# Side-chain replacements in a minibinder against a CENP-V/GFA domain-containing protein

The target is a CENP-V/GFA domain-containing protein from Simiduia.

Target sequence: MHKSEERTLNRKAECCCGQLSVEVYGEPYLHSICHCSDCKKRTGSAFGISSYFKKDAVIAQSGKTDQYSFYHKEKNHEQIRHFCSSCGTTLYWYVSSFPDLVGIAGGCFIEDSLGEPTYSISHGGKLPWVRISEDIETNA

Starting binder sequence: QEEEEESSEAEEELREILEKLEKYQKENGGPSEEEFDELKEKFKKLMKSGNFDSRMFRKVLAFFLP

Here is the predicted structure of the unmutated complex.
Amino acid sequence: MHKSEERTLNRKAECCCGQLSVEVYGEPYLHSICHCSDCKKRTGSAFGISSYFKKDAVIAQSGKTDQYSFYHKEKNHEQIRHFCSSCGTTLYWYVSSFPDLVGIAGGCFIEDSLGEPTYSISHGGKLPWVRISEDIETNA
Amino acid sequence: QEEEEESSEAEEELREILEKLEKYQKENGGPSEEEFDELKEKFKKLMKSGNFDSRMFRKVLAFFLP
Repeated sequence: MHKSEERTLNRKAECCCGQLSVEVYGEPYLHSICHCSDCKKRTGSAFGISSYFKKDAVIAQSGKTDQYSFYHKEKNHEQIRHFCSSCGTTLYWYVSSFPDLVGIAGGCFIEDSLGEPTYSISHGGKLPWVRISEDIETNA
Repeated sequence: QEEEEESSEAEEELREILEKLEKYQKENGGPSEEEFDELKEKFKKLMKSGNFDSRMFRKVLAFFLP
């Protein structure tokens, strides 16, 4: 794997149909597997992959979104999800507790993916048949 | 020297926050909303004066983000 400063630092995530996208510069502050019920419902899957960046790291956004706002009981904050108006993919979201951050769906990063998550969190919601790599630190 | 002591004190506060979060999580359902918010506010104050790149910092941040 070669180390292209611009290639490894510029990453693009997009929705299923491609019309909604976000591009970021640099590494995420947090790149986690999350087993909470909210992330499972957001993805319709066994867990979510959440990648948090500073808003200042967003270098481009395009496409049309619709929004879903709710109170996240487990994290005690308001969350505003942006999902693709065409295909429904929830691509990014904002949380009231950390207004300078943007969360991006980690599984939506194209070919130049972020690599392996650093943490696996909210294990109270982890399905028992899901096994997490030993290389990924298990957090609460 | 004063900066080193403040950094060490901040790291100790961070460790205490992490330990409480982990304990509350083990006690089924986690902390009360009030306890969770208190820890979050302490953490946010440390964020203003702390290093965003510390491993423990990111570990605590993970408790507050889905």

Every structure and binding outcome here comes from computation, not experiment.

## Step 1. L61D and P66W

Relative to the starting binder, the first baseline, L61D with P66W is predicted to diminish binding sharply. In the baseline, helix 3 residue L61 rests against target Y29, L30 and F98, while terminal P66 hydrogen-bonds through its backbone to target S50 and Y52. The variant has no reliable pose, perhaps because aspartate brings charge into a hydrophobic patch. Both replacements are dropped.

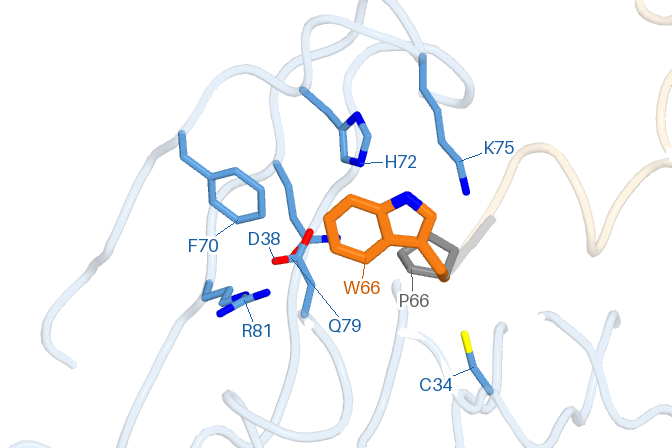
P66W near target D38, H72 and Q79, with the old side chain gray, the new one orange and target residues blue. Only one of the repeated predictions is pictured each time, with dashes for its possible hydrogen bonds; the text follows the consensus of the predictions, so the two can differ.

## Step 2. Q25A and E33F

The predicted effect of Q25A with E33F is neutral. In helix 1, alanine touches target A140 as glutamine did. In helix 2, phenylalanine lies against target N76, which glutamate only grazed, but binder F36 loses that contact, a possibly even trade. The baseline stands.

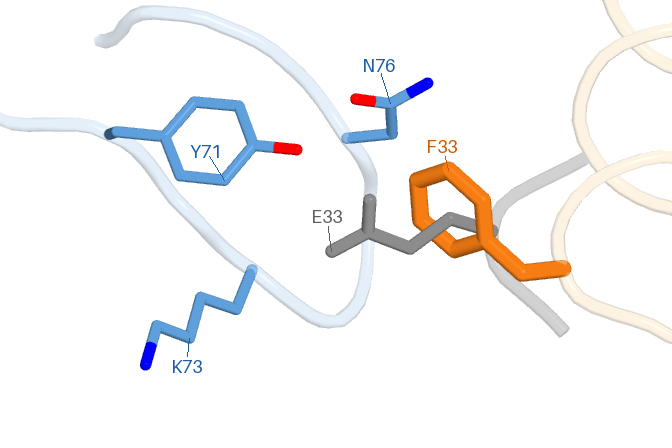
E33F beside target Y71, K73 and N76.

## Step 3. F63A and P66Q

The F63A, P66Q variant is inferior by the score and is discarded. Helix 3 residue F63 contacts target A140 and makes a backbone hydrogen bond to target K75; alanine keeps neither. Glutamine touches target K75 and I121 but lacks proline's backbone bonds. Either loss could be responsible.

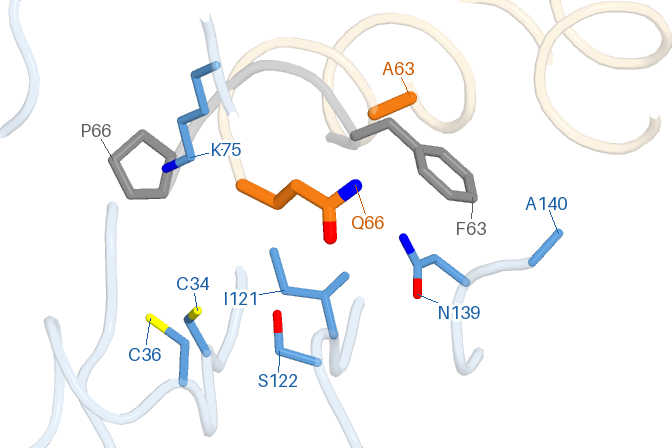
P66Q and F63A with target C34, K75, I121 and A140.

## Step 4. Q25R and F64E

Q25R with F64E has a strongly negative predicted effect and is not kept. No dependable pose emerges. F64, in helix 3, lies against target F98, so exchanging its ring for a carboxylate is the likelier cause, although arginine near target A140 may contribute.

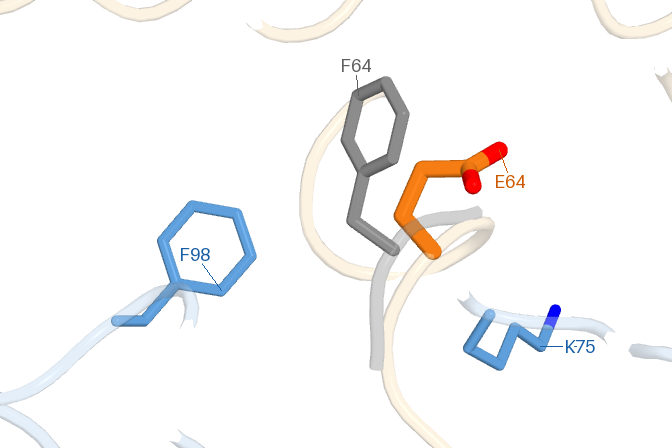
F64E with target K75 and F98.

## Step 5. F52Y and P66N

F52Y and P66N together are predicted to diminish binding. Binder loop position 52 only brushes target Y29 with either ring. Asparagine contacts target C34, I121 and K75, but proline's bonds to target S50 and Y52 disappear, which may explain the decline. The baseline is retained.

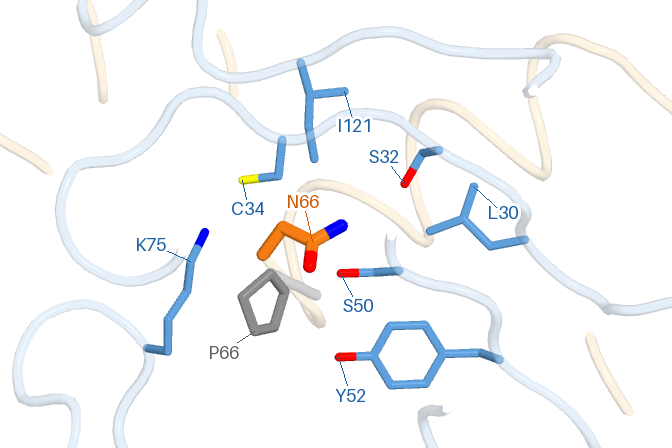
P66N among target C34, S50, Y52, K75 and I121.

## Step 6. E33N and F64G

For E33N with F64G, the predicted effect is negative. Asparagine bonds to the backbone of target K73, but glycine gives up the contact with target F98, and binder K44 also disengages from target S97 and F98. This region apparently loosens without the ring. Neither replacement is adopted.

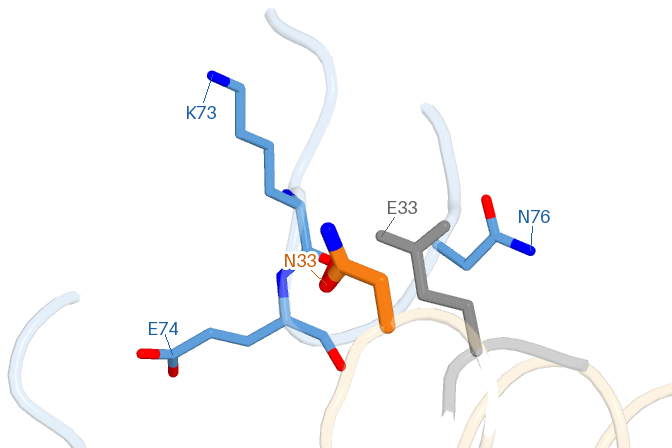
E33N near target K73, E74 and N76.

## Step 7. K40L and P66F

Combining K40L and P66F gives a design that is inferior by the score. From helix 2, K40 hydrogen-bonds to target K75, N76 and S97, which leucine's side chain cannot do; it leans on target F98 instead. Phenylalanine spreads over target S32, C34, S50, Y52 and I121 without proline's backbone bonds. The added packing seemingly cannot offset these polar losses, and the baseline stays.

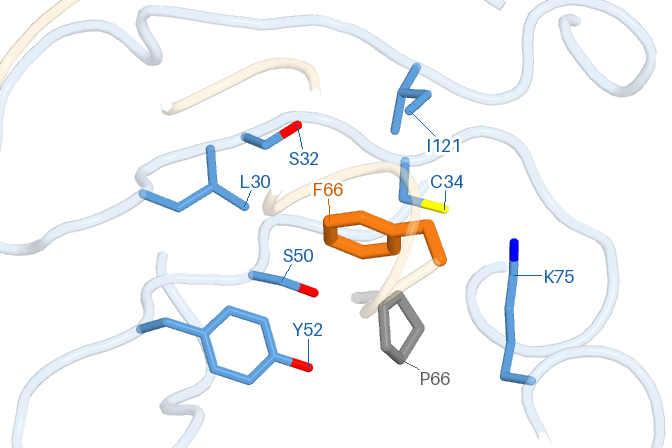
P66F among target S32, C34, S50, Y52 and I121.

## Step 8. F52Y and K59Q

F52Y with K59Q leaves predicted binding about level and is not carried forward. The tyrosine's backbone bonds to target Y29. Glutamine, in helix 3, stays against target Y119 but loses lysine's salt bridge to target E137 and backbone bond to target N139. These links may be dispensable, or the new bond may compensate.

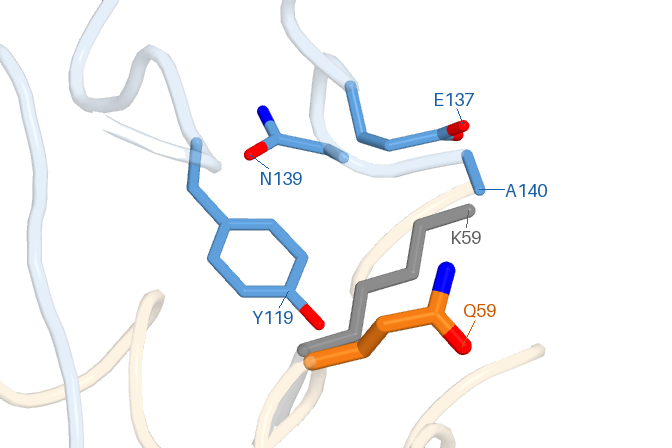
K59Q beside target Y119, E137 and N139.

## Step 9. K40F and L65K

K40F plus L65K is far inferior by the score, and both are dropped. No credible pose is found. Plausibly, phenylalanine removes K40's hydrogen bonds while lysine puts charge where L65, in the binder's tail, meets hydrophobic target L30, Y52 and F98.

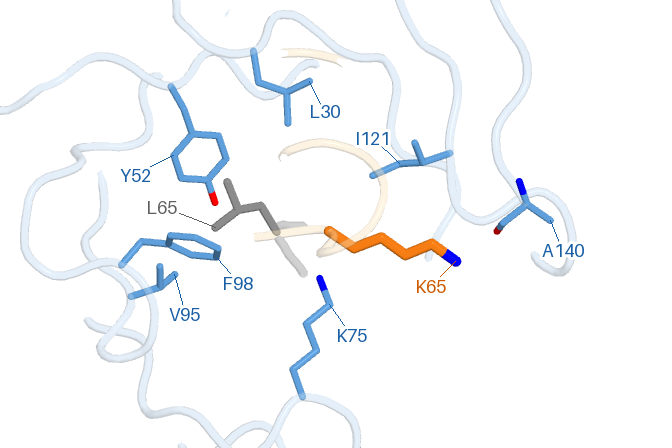
L65K with target L30, Y52, V95 and F98.

## Step 10. A62T and L65E

The predicted effect of A62T with L65E is negative, so the baseline holds. In helix 3, threonine keeps alanine's contact with target L30, reaches target Y119 and hydrogen-bonds to target N139. Glutamate abandons leucine's hydrophobic site for target I121, making it the more probable liability.

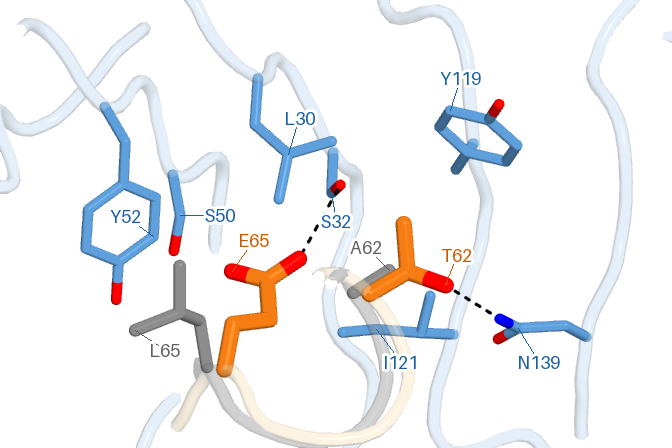
L65E and A62T with target L30, Y52, Y119, I121 and N139.

## Step 11. F52A and A62T

F52A with A62T is predicted to boost binding, and the variant becomes the baseline. Alanine, like the phenylalanine before it, scarcely meets target Y29. Threonine extends from target L30 to Y119 and I121 and again bonds to target N139. Its methyl and hydroxyl groups appear to suit this mixed surface, though F52A may share the credit.

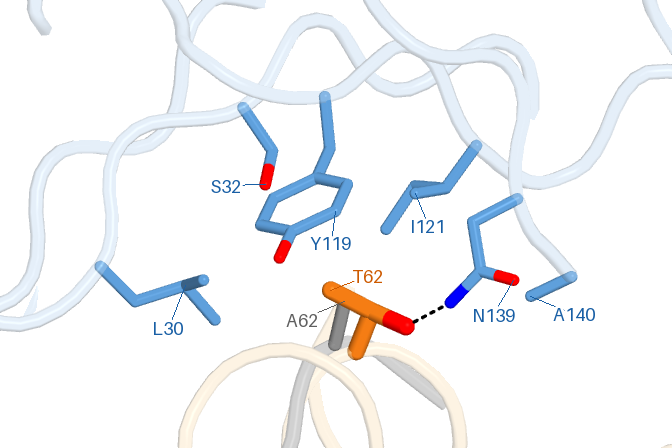
A62T among target L30, Y119, I121 and N139.

## Step 12. F63S and F64I

F63S with F64I is predicted to diminish binding greatly and is set aside. The baseline's rings cover target N139 and A140 (from position 63) and F98 (from position 64). With no reliable pose for the variant, the cost of losing each cannot be separated.

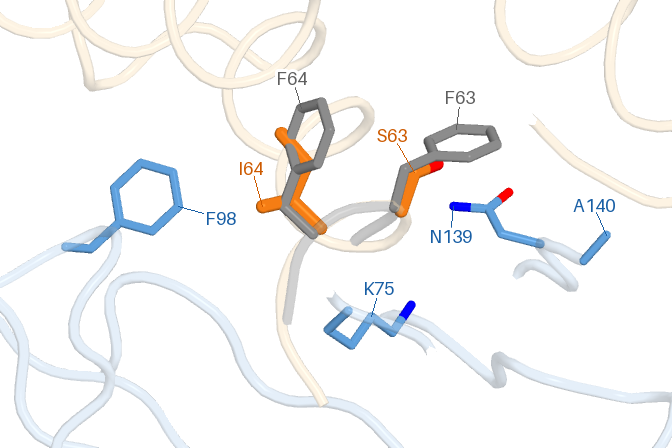
F64I and F63S with target K75, F98, N139 and A140.

## Step 13. K44R and K59I

The K44R, K59I variant is comparable by the score, leaving the baseline unchanged. Arginine, in helix 2, preserves contact with target S97 and F98 and adds a bond to the S97 backbone. Isoleucine retains only target Y119, again suggesting that the salt bridge to target E137 is expendable.

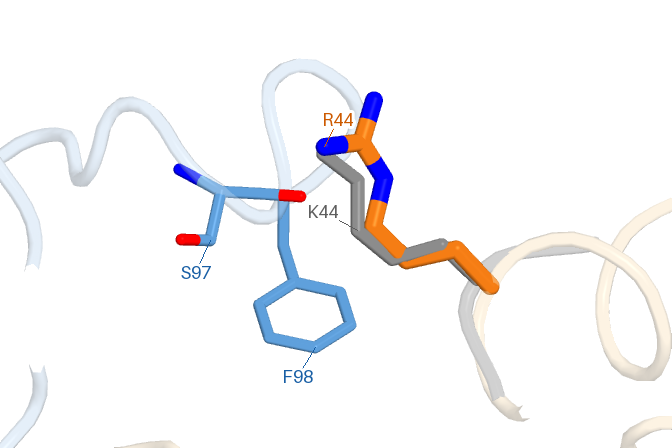
K44R beside target S97 and F98.

## Step 14. G30K and M47R

G30K with M47R has a positive predicted effect, and both enter the baseline. Loop residue G30 had no stable contact, and lysine just reaches target E74. In helix 2, arginine keeps methionine's contact with target F98, hydrogen-bonds to target Y29 and forms a salt bridge with target D100. Its long stem and charged tip probably suit this edge of the hydrophobic patch, despite the like charge of target K54 nearby.

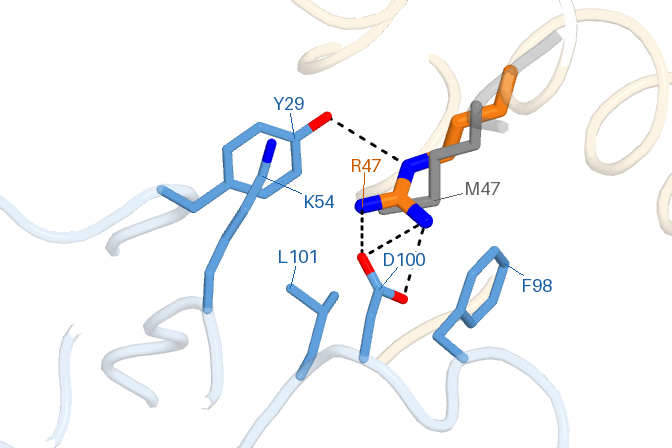
M47R among target Y29, K54, F98 and D100.

## Step 15. L61P and F64I

For L61P with F64I, the predicted effect is severely negative, and neither is kept. No trustworthy pose results. Both positions normally contact target F98, and proline could also distort helix 3.

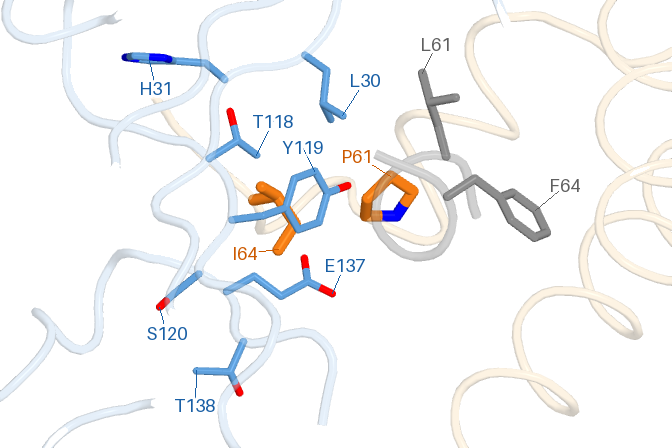
F64I and L61P, with the variant laid onto the earlier design's pose, alongside target L30, H31, Y119 and E137.

## Step 16. R47M and F63V

R47M with F63V is inferior by the score and is dropped. Methionine still touches target F98 but forfeits target Y29 and D100, while valine preserves the backbone bond to target K75. This supports a benefit from arginine, although valine may also carry a cost, since binder Q25 loses its bond to target A140.

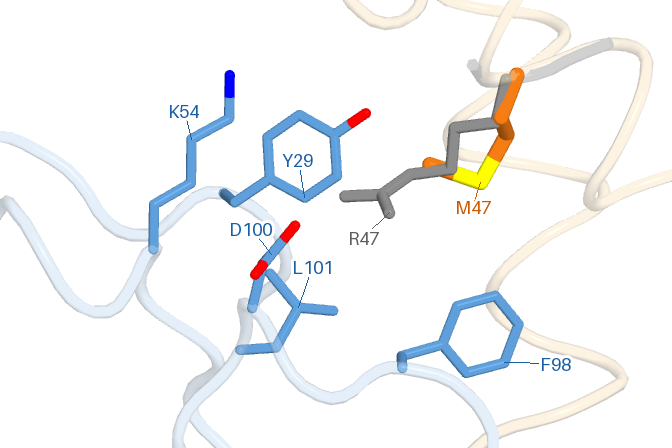
R47M near target Y29, F98 and D100.

## Step 17. Q25A and L65I

Q25A with L65I makes no appreciable difference to predicted binding, and the baseline remains. Alanine loses glutamine's hydrogen bond to target A140 but still touches it. Isoleucine matches leucine's contacts with target Y52, V95 and F98, suggesting that either aliphatic shape serves.

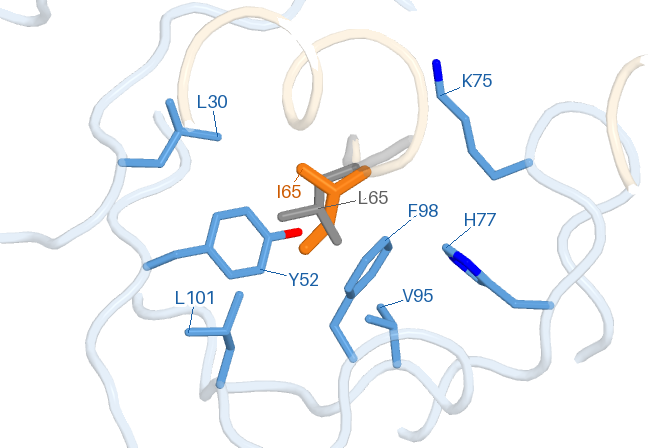
L65I among target Y52, V95 and F98.

## Step 18. E33Q and R58W

E33Q and R58W are together predicted to diminish binding and are not adopted. Glutamine touches target N76 without the earlier backbone bond. Tryptophan, in helix 3, presses on target Y29 and Y119, which arginine only skimmed. Its bulk may displace neighbors, as binder A52 loses its bond to target Y29 and binder K59 leaves target Y119.

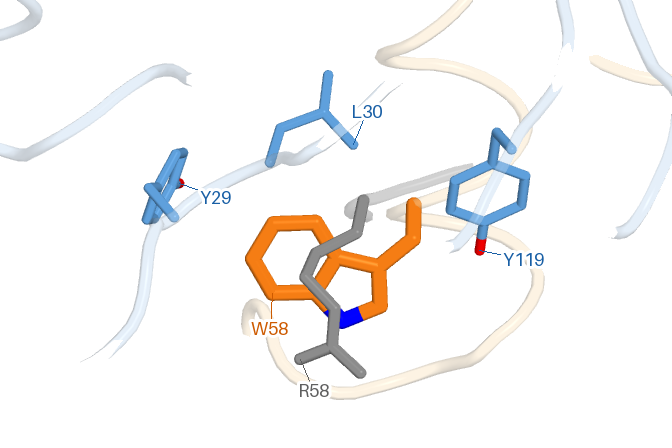
R58W with target Y29, L30 and Y119.

## Step 19. L65V and P66N

The L65V, P66N variant is superior by the score and becomes the baseline. Valine keeps target Y52 and F98 but releases V95. Asparagine retains the backbone bond to target S50, loses that to Y52, and now hydrogen-bonds to target D38, H72 and Q79 while contacting C36 and C39. Its amide, both donor and acceptor, seems well matched to this polar site. P66N sat differently in step 5, so the smaller neighbor or intervening replacements may enable this fit.

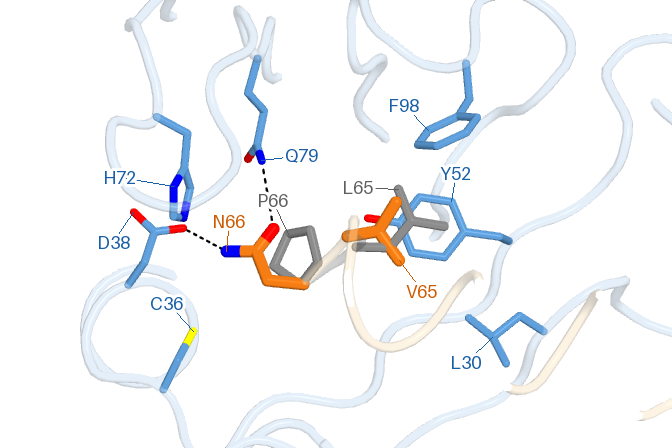
P66N and L65V with target C36, D38, Y52, H72, Q79 and F98.

## The final design and what the target favors

The best design, from step 19, carries G30K, M47R, F52A, A62T, L65V and P66N. It is far superior to the start by the score, and its interface is predicted with confidence.

Final binder sequence: QEEEEESSEAEEELREILEKLEKYQKENGKPSEEEFDELKEKFKKLRKSGNADSRMFRKVLTFFVN

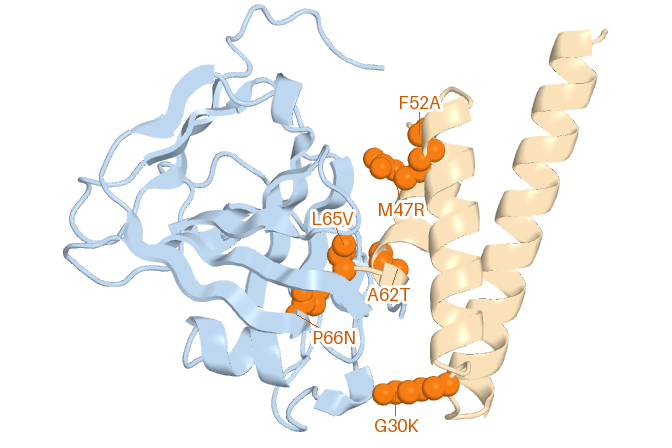
The whole final complex, with the target pale blue, the binder pale orange and side chains that differ from the start as orange spheres.

The predictions favor a hydrophobic core against target Y29, L30, Y52 and F98, supplied by leucine at binder position 61, phenylalanine at 64 and an aliphatic residue at 65, with phenylalanine retained at 63. Around it, they favor binder K40 for target K75, N76 and S97, binder R47 for target D100, and binder T62 for target Y119 and N139. Binder N66 is favored when, as alongside V65, it reaches target D38, H72 and Q79. Binder positions 25 and 59 appear more tolerant.

The predictions argue against charge at binder positions 61, 64 and 65, proline at 61, hydrophobic residues at 40, loss of the rings at 63 and 64, and bulky aromatics at 58 or 66. Because all replacements were made in pairs, these preferences for individual positions remain inferences.